# Editing a minibinder against an Acidobacteriaceae response regulator

The target was a response regulator from Acidobacteriaceae.

Target sequence: MEKSAPFTVLCVDDEVLGLQIRKALLEHAGFAVITALNGQEALALFQSKNHSIQIVLLDYLMPGMNGGEVALKLRALDPKVPILMHTACVDLPDEVRGLVDDVLSKGEGPQALLHRMQQVLEASQLAAKRGK

Starting binder sequence: GYSREEAMEILEEFLENYMDNSDAELMAKIARLVVEKEAAKIGEAEEGEEYSEEDIEQFKEDLRRIL

Predicted starting complex, target first:
């Protein structure tokens, strides 16, 4: 395999079933997966020294702290962490779009999800090289 | 109505096509998560229960929404 993706993903969504299914898909694809059911848990896990999170898969429509608020706080913590918004929301505010690296609609299927995660990670790696 | 086993087979076939993936272990794991989670939610996951066509379509919709 020309590329390897042994990255740790933080998956944030308020629905337990969705997290369990995405975890199974992502682990099968070679990711280490950490799940959070809400924004506060996500931020705590992101800051934990027990985890080195290398990409965030983030839902927008969550009660309380929505994905836009989570993305804003993540950017304050790490301006460069790859964030893929994975959501059913069709009309994300431009402000939110500017906080994340890409947006994928839920329902486009598991291959689209895996492909987009790889694209976001590759872009992040290329940006790091060119920033030299 | 469909038995639990029949519902699982239908969902695994759906997943193979939807995911363009033939890994039977992964398909069975995902299908089991959906069937067991929804049955536990309604408290009706025991013997003798059959799944309607509407139940199966709801499982598929859940998978589409999630994936």
């Amino acid at each position: 395999m020309e590329k390897s993706a042994p990255f740790t993903v933080l998956c944030v969504d308020d629905e337990v079933l969705g997290l369990q299914i995405r975890k199974a898909l992502l682990e099968h694809a070679g990711f280490a997966v950490i799940t959070a059911l809400n924004g506060q848990e996500a931020l705590a896990l992101f800051q934990s020294k027990n985890h080195s999170i290398q990409i965030v898969l983030l839902d927008y429509l969550m009660p309380g702290m929505n994905g836009g608020e989570v993305a804003l706080k993540l950017r304050a913590l790490d301006p460069k962490v790859p964030i893929l918004m994975h959501t059913a929301c069709v009309d994300l505010p431009d402000e939110v779009r500017g906080l994340v690296d890409d947006v994928l609609s839920k329902g486009e299927g598991p291959q689209a999800l895996l492909h987009r995660m790889q694209q976001v990670l590759e872009a992040s790696q290329l940006a790091a090289k060119r920033g030299k | 109505g469909y038995s639990r086993e029949e519902a699982m087979e239908i969902l695994e076939e759906f997943l193979e096509n939807y995911m363009d993936n033939s890994d039977a272990e992964l398909m069975a794991k995902i299908a089991r998560l959906v069937v067991e989670k929804e049955a536990a939610k309604i408290g009706e996951a025991e013997e003798g229960e059959e799944y309607s066509e509407e139940d199966i379509e709801q499982f598929k919709e859940d998978l589409r929404r999630i994936l």

All structures and outcomes described here were predicted by computation, and none was verified by measurement.

## Trial 1

The starting design received K37S/F59M/I66L. Binder K37 lay against target L17, F59 had no lasting target contact, and I66 rested on target L17, G18, I21 and R22. The edits were evaluated for their effect on binding, and the prediction was favorable, making this variant the current lead.

S37 still reached target L17. L66 stopped packing against target R22 but kept a backbone hydrogen bond to it, while binder L67 lost its bond to target G109. Leucine may have suited the helix better than isoleucine, but no edit was isolated.

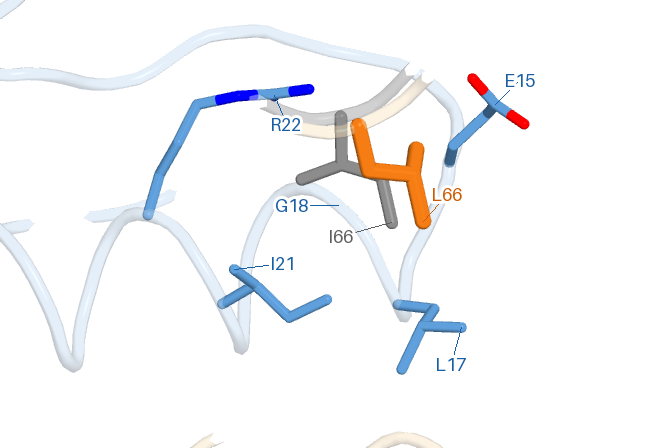
I66L is shown with the old side chain in gray, the new one in orange, and target E15, L17, G18, I21 and R22 in blue. Here and below, any dashes link polar atoms that lie close in one sampled model; only those that persist from model to model count as bonds in the text.

## Trial 2

D23S/L33Y replaced an aspartate hydrogen-bonded to target H28 and a leucine touching target Q20 and I21. With these edits, the modelled complex stayed about as strong as before, and the current lead stood.

S23 only grazed target H28, and Y33 kept only target Q20, while binder L67 regained its bond to target G109. Losses and gains may have cancelled.

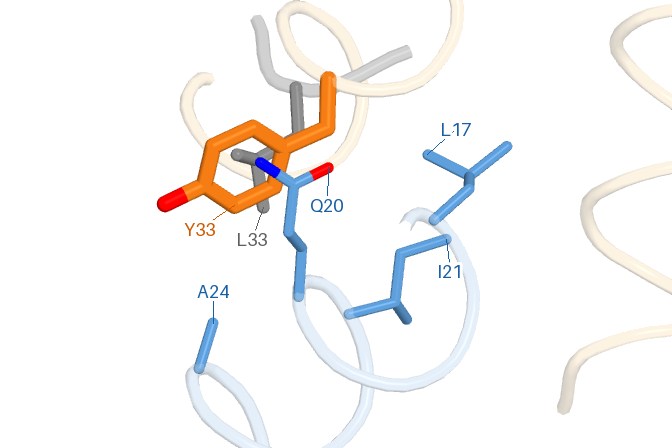
L33Y is shown with target L17, Q20, I21 and A24.

## Trial 3

L66M/L67M altered the binder's last two residues. Both touched target I21, and L66 also met target L17, G18 and R22. Set against the current lead, the variant was indistinguishable in predicted binding and was not kept.

M66 preserved the leucine's contacts, and M67 added target P110. Flexible, nonpolar methionine probably served as a fair substitute for leucine.

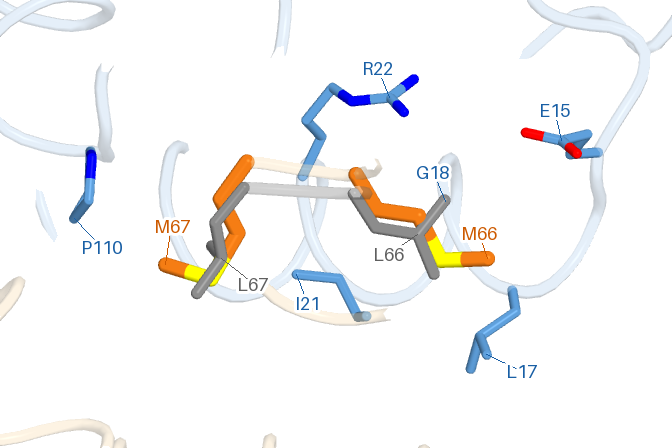
L66M/L67M is shown with target L17, G18, I21, R22 and P110.

## Trial 4

L33Y/E49S again replaced the leucine facing target Q20 and I21, this time with a loop glutamate outside the interface. The variant's predicted affinity increased, and it became the current lead.

Y33 leaned on target Q20. Binder Y18 gained target P110 and binder L67 bonded to target G109, although L66 lost target I21. Comparison with trial 2 suggested that either keeping D23 or adding S49 mattered.

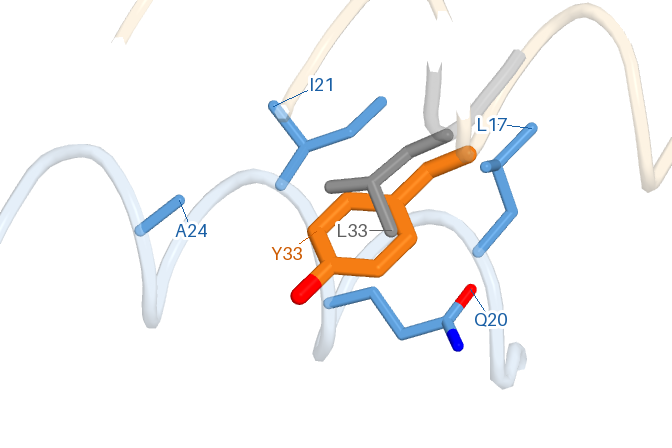
L33Y is shown beside target L17, Q20, I21 and A24.

## Trial 5

Before N21Q/L26F/L67T, binder N21 grazed target H28, L26 met target A24 and H28, and L67 lay on target I21, G109 and P110, with backbone bonds to G107 and G109. When the edits were evaluated for binding, the computed verdict was neutral, and they were left behind.

F26 added target L25, while T67 held only target G109. The larger ring may have offset reduced packing at the chain's end.

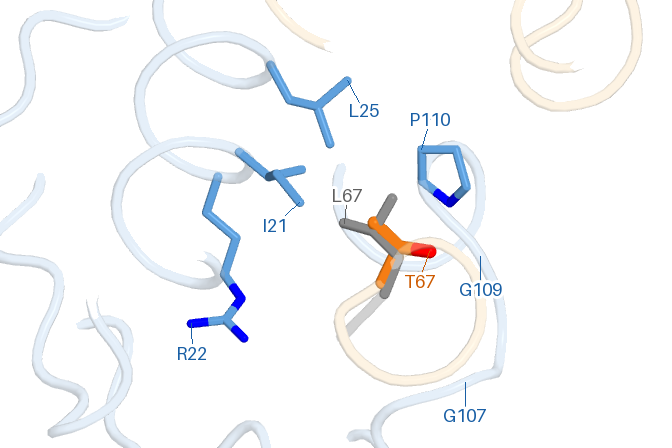
L67T is shown with target I21, G107, G109 and P110.

## Trial 6

Y33N/V34R/L67N changed the tyrosine on target Q20, a valine skimming target L17 and I21, and the terminal leucine on target I21, G109 and P110. Owing to these edits, the modelled complex weakened greatly, and the current lead was retained.

The binder could not be placed reliably, so its contacts were unknown. Putting polar and charged groups against a largely nonpolar surface was a plausible cause.

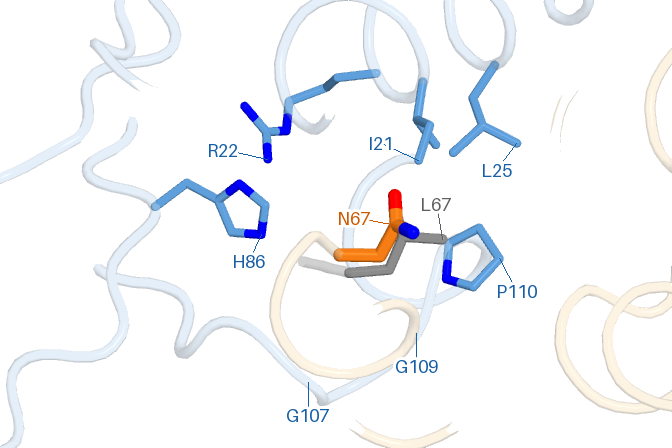
L67N is shown with target I21, H86, G107, G109 and P110.

## Trial 7

Y18F/R64H/R65A edited a tyrosine on target P110, an arginine brushing target G107, and another arginine forming a salt bridge with target E15. Compared with the current lead, the variant's predicted binding was inferior, and it was dropped.

F18 and H64 kept similar contacts, but A65 could not pair with target E15, and some packing changed elsewhere. The lost charge pair was a likely cause, though the other edits could have contributed.

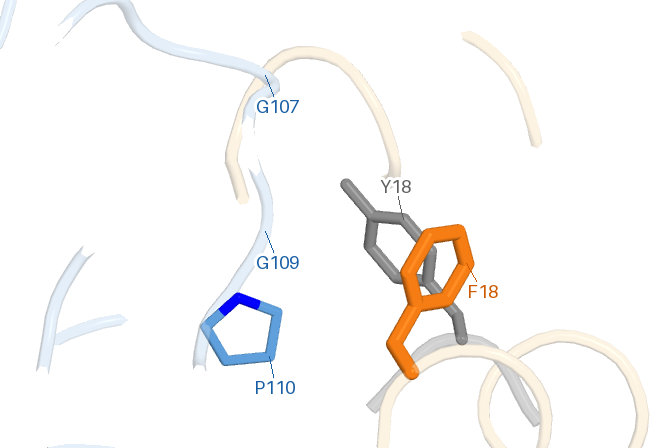
Y18F is shown with target G107, G109 and P110.

## Trial 8

In M19F/S22D/A45E, only the methionine had steadily engaged the target, lying on P110 and bonding through its backbone to Q111. Computed affinity increased, and the variant became the current lead.

F19 spanned target L25 and P110, while D22 and E45 made no lasting contact. Binder L26, V34 and L66 gained packing as L67 lost some. An aromatic ring bridging nonpolar residues offered a reasonable explanation, but its effect was not separated from the loop edits.

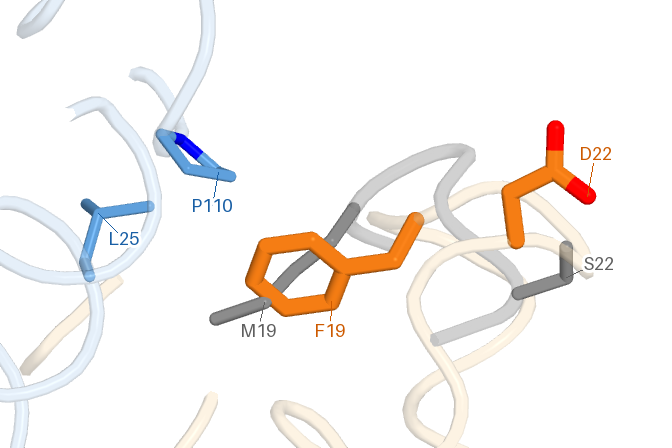
M19F/S22D is shown with target L25 and P110.

## Trial 9

R64N/L67W replaced the arginine near target G107 and the terminal leucine, now held by a backbone bond to target G109. The pair was assessed for its effect on binding, and the prediction was unfavorable, so the current lead stayed.

W67 covered target I21, G109 and P110 and added backbone bonds to target H86, G107 and E108. However, binder V34 lost target L17, and L66 lost target I21. The bulky ring may have gained its contacts at the expense of fit elsewhere.

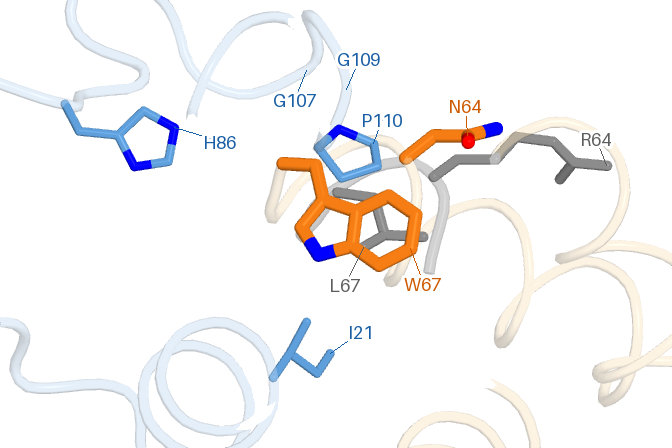
R64N/L67W is shown with target I21, H86, G107, G109 and P110.

## Trial 10

L26I/R64L/L66I altered the leucine on target A24, L25 and H28, the arginine near target G107, and the leucine on target L17, G18 and I21. As a result, the predicted complex weakened sharply, and the edits were discarded.

I26 lost target L25, L64 remained peripheral, and I66 kept the same partners. Isoleucine branches close to the backbone and may have fitted these helical sites poorly, but the contacts alone did not explain so large a decline.

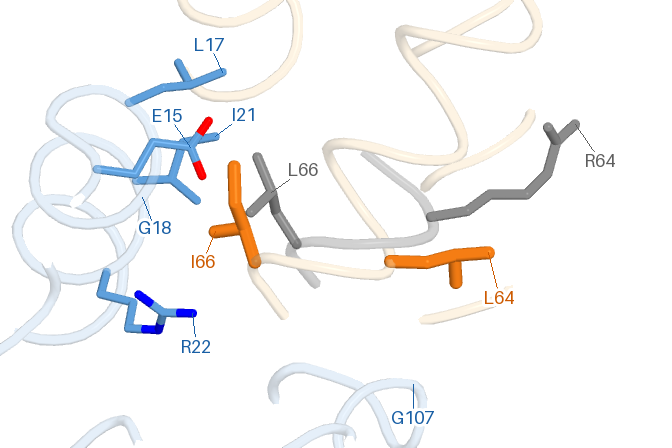
R64L/L66I is shown with target L17, G18, I21, R22 and G107.

## Trial 11

L26Q/L66M/L67V changed the same two helical leucines, along with the terminal one bonded to target G109. Against the current lead, the variant's modelled binding proved far inferior, and it was set aside.

The binder shifted. Q26 retained only target A24, binder D23 lost its bond to target H28, and Y33 moved from target Q20 to L17. M66 kept its partners, and V67 lay on target G109 and P110. Since M66 had been tolerated in trial 3, suspicion fell on polar Q26 or shorter V67.

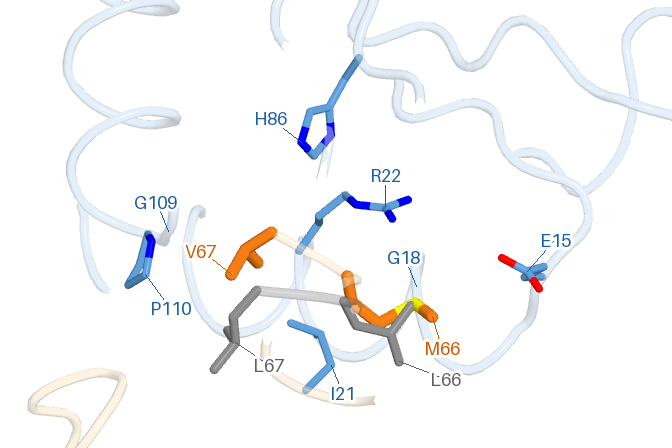
L66M/L67V is shown with target G18, I21, R22, H86, G109 and P110.

## Trial 12

L63V alone shortened a residue in the binder's third helix that made only glancing contact with target I21. Predicted affinity increased, giving a new current lead.

V63 remained marginal. Binder F19 gained a backbone bond to target Q111, L66 reached target E15, and L67 reached target I21, while binder L26, K29 and V34 lost some packing. The benefit was probably indirect, with the smaller side chain letting its neighbors settle differently.

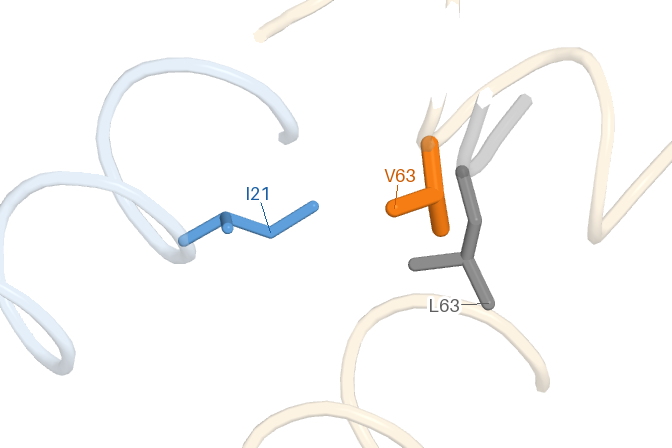
L63V is shown with target I21.

## Trial 13

L67I replaced a leucine that now lay on target I21, G109 and P110, with backbone bonds to target H86, G107 and G109. The edit was evaluated for binding, and the computed call was unfavorable, so leucine stayed.

I67 touched target L25 and P110 but lost target I21 and the bonds to H86 and G107. Because these side chains are equal in size, shape probably made the difference, perhaps by repositioning the terminal backbone.

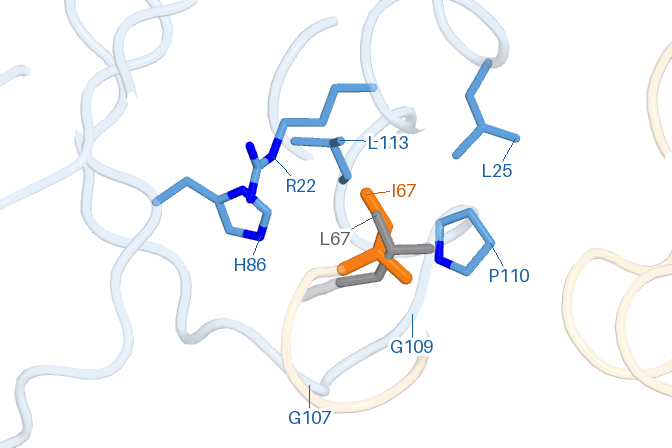
L67I is shown with target L25, H86, G107, G109 and P110.

## Trial 14

Y18F/N21R/L67K changed the tyrosine on target P110, the asparagine near target H28, and the leucine between target I21 and P110. Owing to these edits, the complex was predicted to weaken severely, and they were not adopted.

No dependable binding arrangement emerged. Placing charged lysine in a nonpolar site may have been costly, although its share could not be determined.

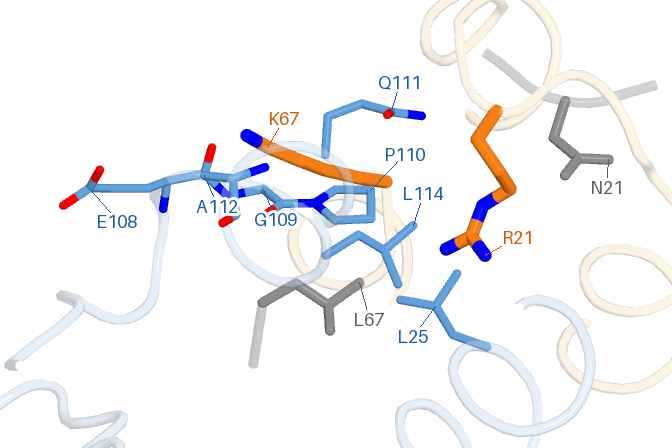
N21R/L67K is laid onto the earlier design's pose, with target L25, E108, G109, P110 and Q111.

## Trial 15

E5R/E38M/E53R replaced a glutamate in each binder helix, none in sustained contact with the target. Set beside the current lead, the variant showed essentially the same predicted binding and was not carried forward.

The new residues also stayed clear of the target, which probably explained why so large a change in charge mattered so little.

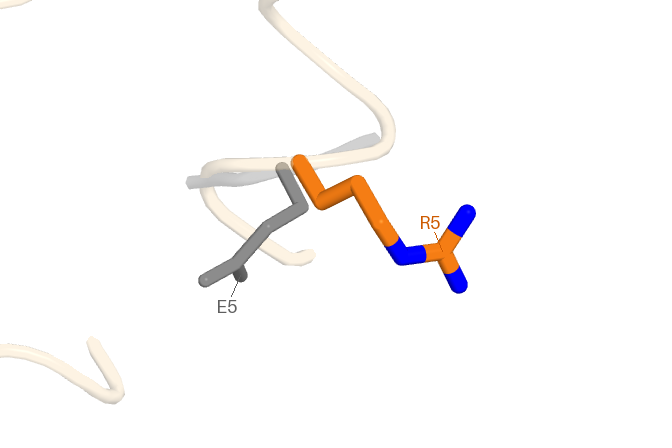
E5R is shown, with no target residue near enough to draw.

## Trial 16

I30L/R65F replaced an isoleucine on target I21 and the arginine paired with target E15. Predicted affinity decreased steeply, leaving the current lead in place.

L30 kept target I21 and added A24, but F65 only brushed target K106 and G107, and binder L66 lost target E15. As in trial 7, the missing salt bridge was a likely cause, though it was not tested alone.

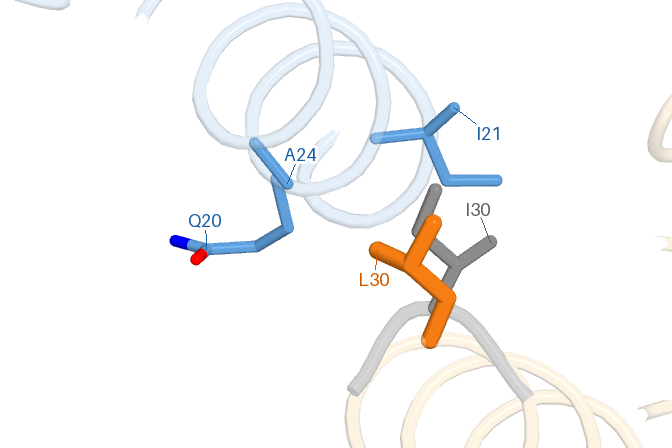
I30L is shown with target Q20, I21 and A24.

## The final design

The best design came from trial 12 and carried M19F/S22D/L33Y/K37S/A45E/E49S/F59M/L63V/I66L. Its predicted binding was far better than the starting design's, and its interface was modelled with confidence.

Final binder sequence: GYSREEAMEILEEFLENYFDNDDAELMAKIARYVVESEAAKIGEEEEGSEYSEEDIEQMKEDVRRLL

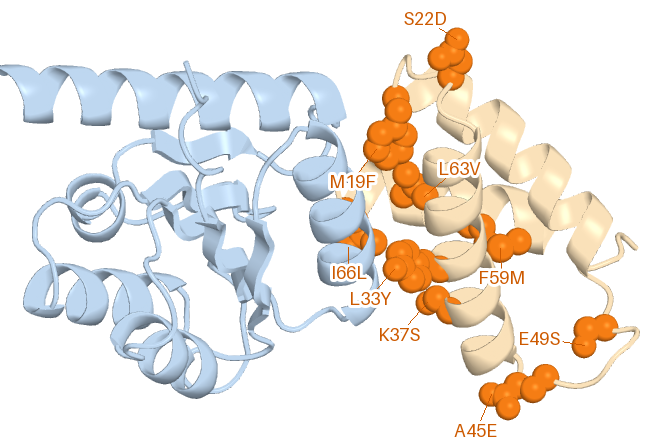
The whole final complex is shown with the target in pale blue, the binder in pale orange, and side chains that differ from the start as orange spheres.

## What this target wants from a binder

The predictions favored well-fitted nonpolar side chains over target L17, I21, A24, L25 and P110. On the binder, these were F19, L26, I30, L66 and L67, accompanied by Y18 on target P110, Y33 on target Q20 and a small S37 on target L17. They also favored keeping the polar links: binder R65 to target E15, binder D23 to target H28, and the binder's terminal backbone to target R22, H86, G107 and G109.

Single edits gave the clearest preferences, for valine over leucine at binder position 63 and leucine over isoleucine at 67. In combinations, phenylalanine at 26, methionine at 66, and methionine or threonine at 67 were tolerated.

The predictions disfavored combinations that removed R65, included Y18F, placed isoleucine or glutamine at 26, restored isoleucine at 66, or put asparagine, lysine, valine or tryptophan at 67. Extra contacts at one position did not ensure better predicted binding, which appeared to depend on the fit of the whole interface.